The starting design was a nanobody that sat across a helix and the neighboring strands of its target, a DUF4174 domain-containing protein from Vibrio.

Target sequence: MKHIILFLLISVFTLPSWADNLLLFINSDDQLQQQQVNVFNHLLFEEKIRGYETVYIIDLAQEQRPFRGEAEYIHDDQGFYSAKYLPTQTPQVMVVGRQGVRQSYRLTDFLGHYLPPSAKEFP

Starting nanobody, numbered sequentially along the chain: QVQLVESGGGLVQAGGSLRLSCAASGRTSKIKWMGWFRQAPGKERESVAAIDVVFEITHYADSVKGRFTISRDNSKNTVYLQMNSLKPEDTAVYYCAASGSYSGLSPSDYTYWGQGTQVTVSS

Backbone model:
């Protein structure tokens, strides 16, 4: 009878921490990304996404669009913020601690931790 | 509701160095960018160097790249401008400024201004 080594340590998903910032890199010139960000904003408004020090949306689009939401919005039209963090794709989520990027996700994978599996795109 | 106090200006010979300091006080948590601007007699105020105080992203005017370095002391809400290899054309009043928005490239982005400190570079 050997004890399992504590299985809760193998979470693929990095749990929120008040010492961490959440950075979402997007390109709002892409309408699909606008729709995906709306889902993220809704989850943030409902406090399903919570426990971070600050949530940033960093928008790499050339055209600035109106933003409504709970996150701090940055229009990174000259690439200063993306040059620091080097996202490999958009939309991309980064969990950033004091020593740098702790974890990175595709937005769809990140949202999958908050959305029910059968939530719905019905006709 | 933010006060900025500059120091470190003076007279220096060409090729010399100066270090300017700008201490921020008041509601400093709202500051996103701090920067140095300069204005020579009969000229428009121009950007010299700026720093995003949250992400520590720096920007420099082409005329000062490689000679000037902006830096920050988080514990003192203080921004520095190290000026090396000074030239007579660097002679100006230098102003510290702070912005509450994530835009810090032009003077119009800045809400809070110091009184200015004179830098004079003799040949």
């Amino acid at each position: 009878m050997k004890h399992i080594i504590l299985f809760l340590l193998i979470s693929v998903f990095t749990l929120p921490s008040w010492a961490d910032n959440l950075l979402l890199f997007i390109n709002s010139d892409d309408q699909l990304q606008q729709q995906q960000v709306n889902v993220f904003n809704h989850l943030l408004f409902e406090e399903k996404i919570r426990g971070y020090e600050t949530v940033y949306i960093i928008d790499l689009a050339q055209e600035q669009r109106p933003f409504r939401g709970e996150a701090e919005y940055i229009h990174d039209d000259q690439g200063f913020y993306s040059a620091k963090y080097l996202p490999t794709q958009t939309p991309q989520v980064m969990v950033v601690g004091r020593q740098g990027v702790r974890q990175s996700y595709r937005l769809t994978d990140f949202l999958g931790h908050y959305l029910p599996p059968s939530a719905k795109e019905f006709p | 509701q933010v006060q900025l106090v500059e120091s470190g200006g003076g007279l220096v010979q060409a090729g010399g160095s100066l270090r300017l300091s700008c201490a921020a006080s008041g509601r400093t948590s709202k500051i996103k960018w701090m920067g140095w601007f300069r204005q020579a007699p009969g000229k428009e105020r121009e950007s010299v160097a700026a720093i995003d105080v949250v992400f520590e992203i720096t920007h420099y005017a082409d005329s000062v790249k490689g000679r000037f370095t902006i830096s920050r002391d988080n514990s003192k809400n203080t921004v520095y401008l190290q000026m090396n290899s000074l030239k007579p054309e660097d002679t100006a009043v230098y102003y510290c400024a702070a912005s509450g928005s994530y835009s810090g490239l032009s003077p119009s982005d800045y809400t809070y201004w110091g009184q200015g400190t004179q830098v004079t570079v003799s040949s």

The nanobody's Trp33 in CDR1 and Asp52 in CDR2 hydrogen-bonded to Tyr81 of the target helix, while Phe55, Ile57 and His59 of CDR2 lay along that helix. From CDR3, Tyr102 reached the target's Glu72 and Ile74, and Leu105 rested on its Phe80. All structures and changes in binding described here were computed, not measured. Each variant was compared with its parent sequence, the best design up to that point.

The first mutation, p.Phe55Leu, replaced a ring that packed against the target's Leu23, Tyr56, Ile74, Tyr81 and Tyr85, in a residue that also made a backbone hydrogen bond to Lys84. The predicted result was a large loss of binding. No reliable pose emerged; in this setting, the smaller leucine may have filled the hydrophobic hollow less well.

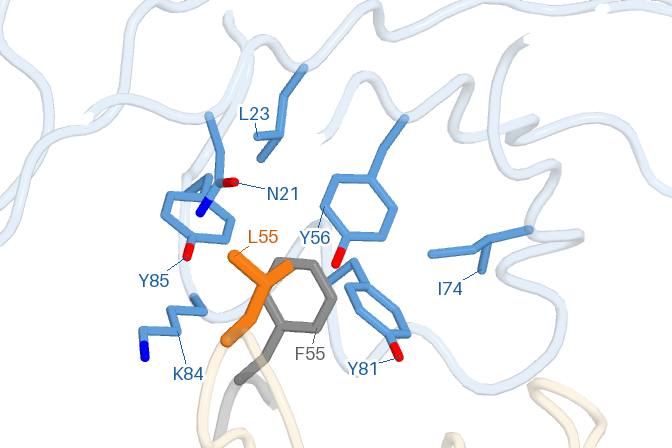
The p.Phe55Leu site with target Leu23, Tyr56, Ile74, Tyr81 and Tyr85, showing the old side chain in gray, the new in orange and target residues in blue. Here and below, any dashes link polar atoms that lie close in one sampled model; the text follows the consensus of the predictions, so the two can differ.

With p.Phe55Lys, the same ring gave way to a charged chain. This was a large loss for modelled binding. The variant could not be placed with confidence, plausibly because a positive charge was poorly suited to a largely nonpolar site beside the target's Lys84.

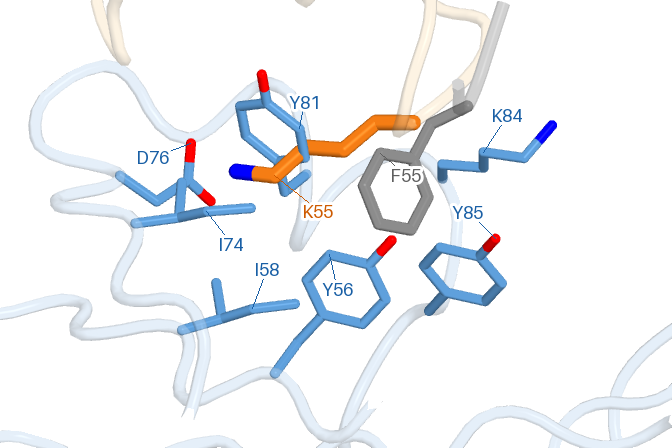
The p.Phe55Lys variant laid onto the parent's pose, near target Tyr56, Tyr81, Lys84 and Tyr85.

The mutation p.Phe55Met put a flexible, nonpolar chain among those target tyrosines. Predicted affinity went down sharply. The pose was again uncertain, suggesting that hydrophobic character alone did not suffice here.

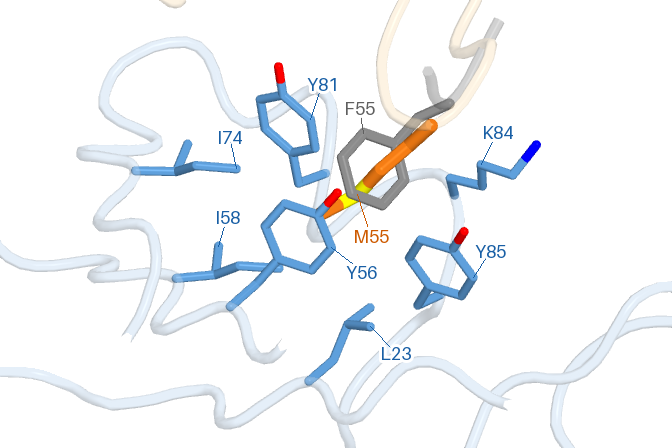
The p.Phe55Met site with target Leu23, Tyr56, Ile74, Tyr81 and Tyr85.

Also in CDR2, p.Ile57Val trimmed a methyl group from a side chain lying against the target's Phe80, Tyr81 and Lys84. It made the computed interaction weaker. No dependable pose showed why, though reduced coverage of the helix was one possibility.

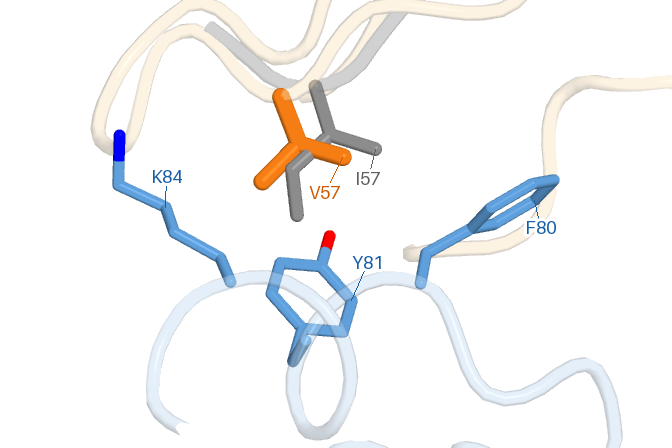
The p.Ile57Val site with target Phe80, Tyr81 and Lys84.

In CDR3, p.Ser103Lys replaced a serine that had no stable contact with the target. The variant was predicted to bind better and became the parent sequence. Lys103 formed a salt bridge with the target's Asp77 and a hydrogen bond to the backbone of His75. Its length and charge apparently let it use polar partners that serine could not reach.

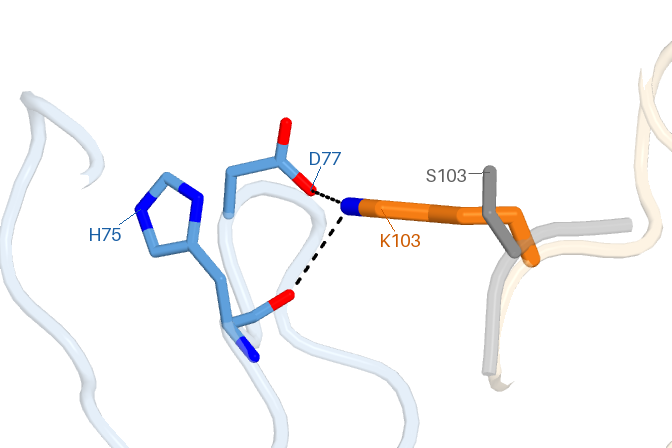
The p.Ser103Lys site with target His75 and Asp77.

Next, p.Ile57Pro exchanged the isoleucine on the target's Phe80, Tyr81 and Lys84 for a ring that restricts the backbone. The variant appeared, in the model, to bind far less strongly than its parent. It had no trustworthy pose, and proline may have been hard to accommodate in the loop as it then stood.

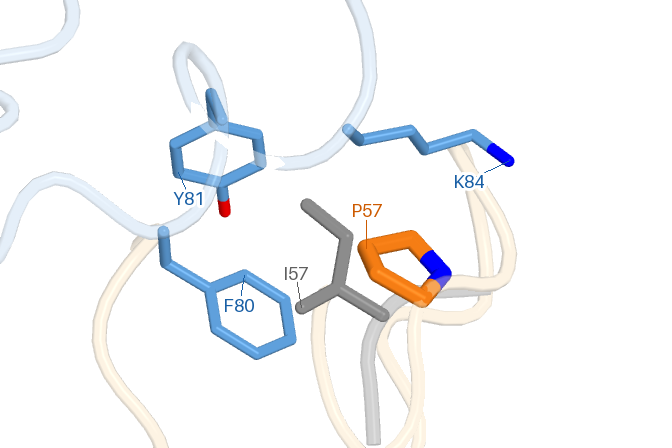
The p.Ile57Pro site with target Phe80, Tyr81 and Lys84.

The variant p.Phe55Arg + p.Ile57Met + p.Tyr102Gln altered both CDR2 packing residues along with Tyr102. In the parent, that tyrosine packed on the target's Tyr56, Ile74 and Tyr81, hydrogen-bonded to Glu72 and made a backbone hydrogen bond to Tyr81. The result was a large predicted loss, with no secure placement. Removing two aromatic rings and adding a charge could each have hurt, but the effects were inseparable.

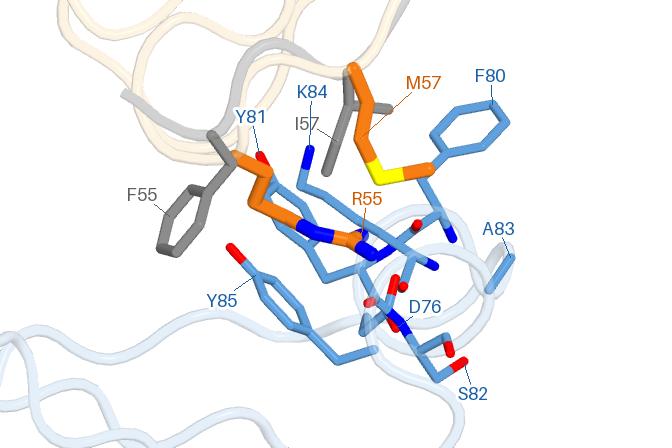
The p.Phe55Arg and p.Ile57Met sites laid onto the parent's pose, near target Phe80, Tyr81, Lys84 and Tyr85.

In p.Phe55Tyr + p.Tyr102Asp + p.Leu105Phe, the ring in the hollow gained a hydroxyl, the tyrosine bonded to the target's Glu72 became acidic, and the leucine on its Phe80 became aromatic. The combination was a severe loss for computed binding and left the pose unresolved. Repulsion between Asp102 and the target's Glu72 was conceivable, although no single mutation could be blamed.

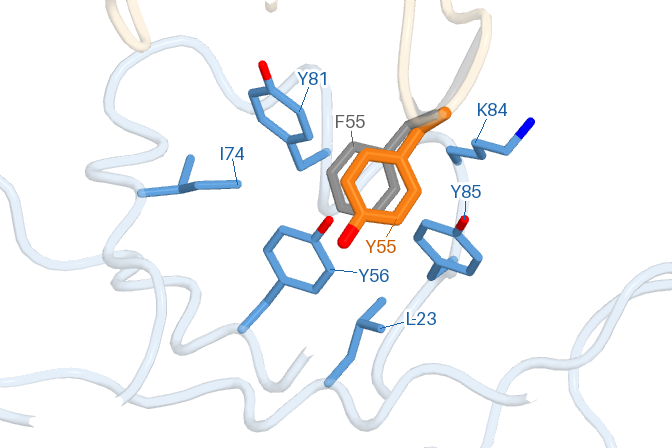
The p.Phe55Tyr site laid onto the parent's pose, near target Leu23, Tyr56, Ile74, Tyr81 and Tyr85.

In CDR1, p.Lys32Tyr replaced a lysine that only grazed the target's Glu72. Expected affinity fell steeply, and no convincing pose remained. So faint a contact did not explain the loss; the lysine may have supplied longer-range attraction, or tyrosine may have crowded the loops.

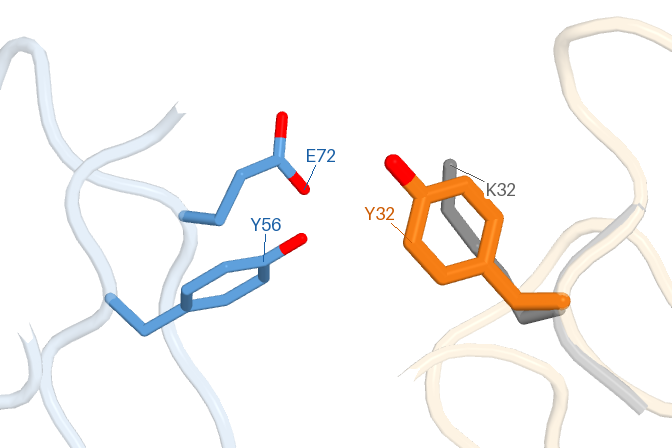
The p.Lys32Tyr variant laid onto the parent's pose, near target Tyr56 and Glu72.

The variant p.Val54Ala + p.Phe55Tyr + p.Tyr102Phe shortened a valine that brushed the target's Tyr56, added a hydroxyl in the hollow, and removed the one available to bond with its Glu72. Together these made the predicted interaction much weaker, and the docking was doubtful. Keeping both rings was evidently not enough, though the responsible change was not isolated.

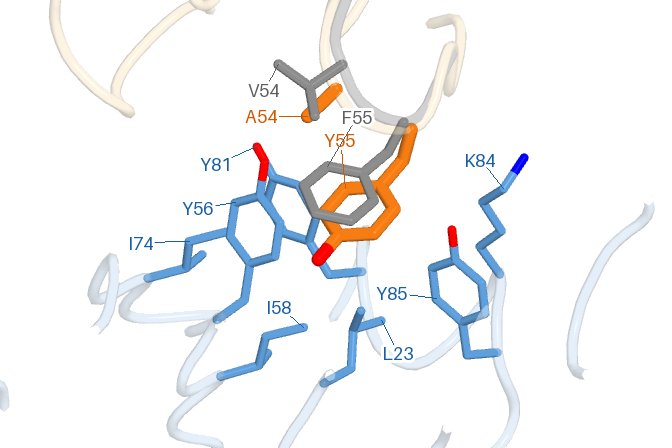
The p.Phe55Tyr and p.Val54Ala sites laid onto the parent's pose, near target Leu23, Tyr56, Tyr81 and Tyr85.

With p.Lys103Asn, a shorter, neutral amide replaced the lysine bonded to the target's His75 and Asp77. The variant was modelled to bind worse and was dropped. Asn103 only skimmed Asp77 and Gln78; elsewhere, the binder's His59 lost its packing on Phe80, and Tyr102 its packing on Tyr56. As with serine, the side chain probably lacked the necessary reach and charge.

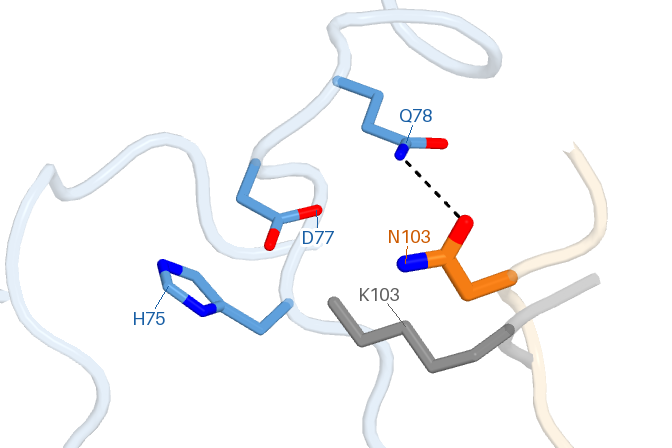
The p.Lys103Asn site with target His75, Asp77 and Gln78.

The mutation p.Val54Leu enlarged the CDR2 valine that lightly touched the target's Tyr56. The prediction was that it bound far less strongly than the parent. No credible pose was found, and the original contact offered little explanation, although valine's shape may have supported the loop.

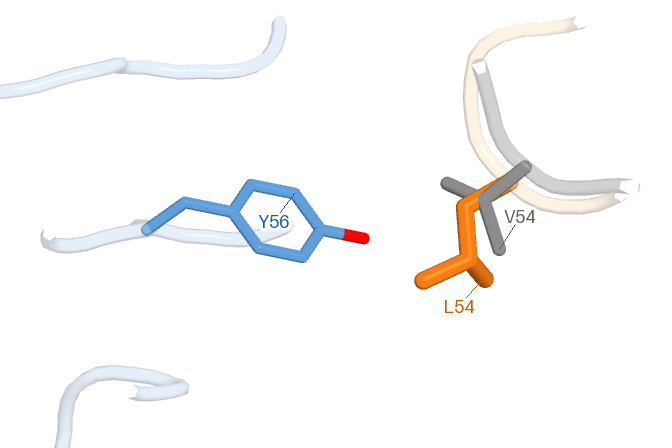
The p.Val54Leu site with target Tyr56.

In CDR3, p.Gly104Pro changed a glycine with no persistent target contact. The computed result was a gain, and the variant became the parent sequence, retaining Lys103. Pro104 packed on the target's Phe80. The binder's Tyr102 gained packing on Glu72 but lost it on Tyr56, and Phe55 lost Ile74. Proline probably helped by offering a nonpolar surface to the aromatic ring and stiffening the loop.

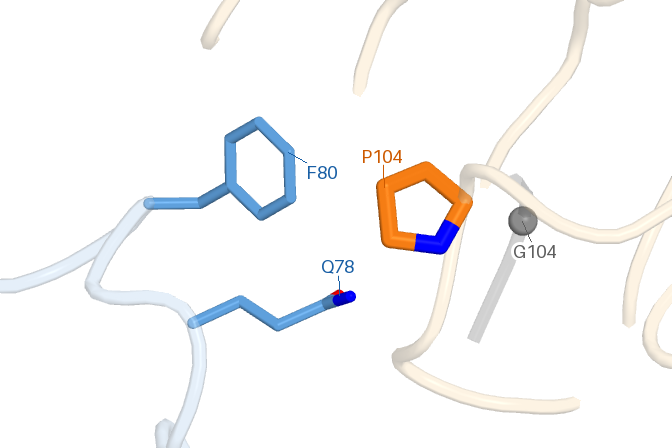
The p.Gly104Pro site with target Gln78 and Phe80.

On this new parent, p.Ile57Pro again replaced the isoleucine contacting the target's Phe80, Tyr81 and Lys84. It was a large loss for predicted binding, without a settled pose. The change in CDR3 had apparently not been enough to make this proline acceptable.

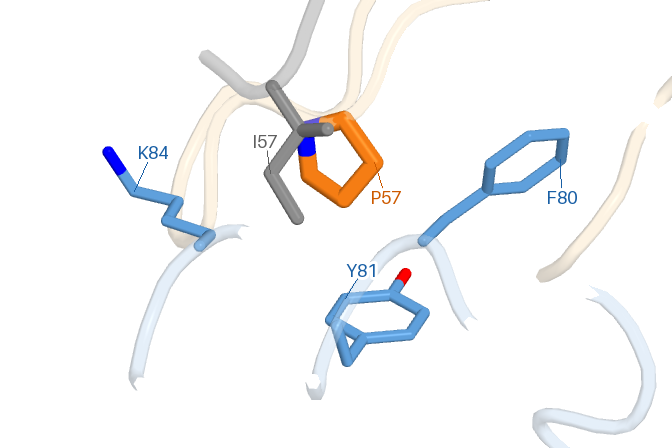
The p.Ile57Pro site in the Pro104 background, with target Phe80, Tyr81 and Lys84.

The variant p.Phe55Leu + p.Ile57Pro + p.Ser101Gly changed the phenylalanine then packed on the target's Leu23, Tyr56, Tyr81 and Tyr85, the isoleucine on the helix, and a CDR3 serine with no lasting contact. Predicted affinity went up, and all three mutations were kept. Leu55 packed on Tyr56, Tyr81 and Tyr85, gave up Leu23, and made its backbone hydrogen bond to Tyr85 instead of Lys84. Pro57 retained isoleucine's partners, Gly101 made no steady contact, and Tyr102 stopped packing on Tyr81.

Both CDR2 mutations had lowered predicted binding singly, although leucine had been tested only in the starting design. The shifted hydrogen bond suggested that together they reseated the loop, but glycine or the earlier CDR3 changes could also have contributed, so none earned individual credit.

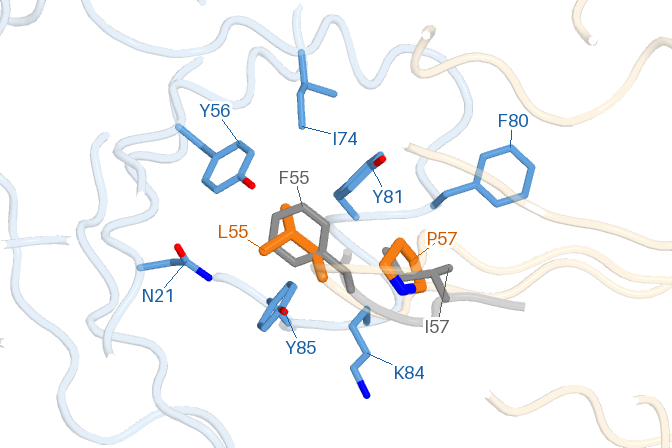
The p.Phe55Leu and p.Ile57Pro sites with target Tyr56, Phe80, Tyr81, Lys84 and Tyr85.

The best design overall was therefore p.Phe55Leu + p.Ile57Pro + p.Ser101Gly + p.Ser103Lys + p.Gly104Pro. It had a confidently modelled interface and was predicted to bind far better than the starting design.

Final sequence: QVQLVESGGGLVQAGGSLRLSCAASGRTSKIKWMGWFRQAPGKERESVAAIDVVLEPTHYADSVKGRFTISRDNSKNTVYLQMNSLKPEDTAVYYCAASGGYKPLSPSDYTYWGQGTQVTVSS

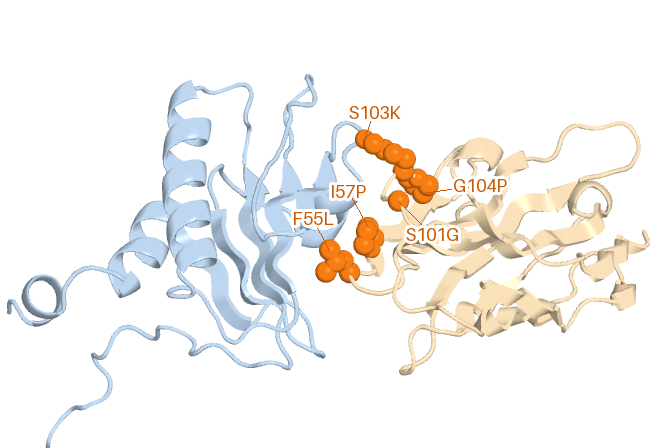
The whole final complex, with the target in pale blue, the binder in pale orange and side chains differing from the start as orange spheres.

For this target, the predictions favored a binder that enclosed the helix's aromatic residues. The target's Tyr81 took hydrogen bonds from Trp33 and Asp52, while its Phe80 was covered by Trp33, Pro57, His59, Pro104 and Leu105. Binder positions 55 and 57 favored particular nonpolar pairs: phenylalanine with isoleucine, or leucine with proline in the company of Gly101, Lys103 and Pro104. At the polar edge, the models favored a long, positive side chain at 103 for the target's Asp77 and His75. Tyr102 consistently linked to its Glu72 and Ile74, though it was never mutated alone.

The predictions argued against a charge at binder position 55, a short neutral residue at 103, changing 55 or 57 in isolation, and bulkier replacements for Lys32 or Val54, however slight their contacts looked.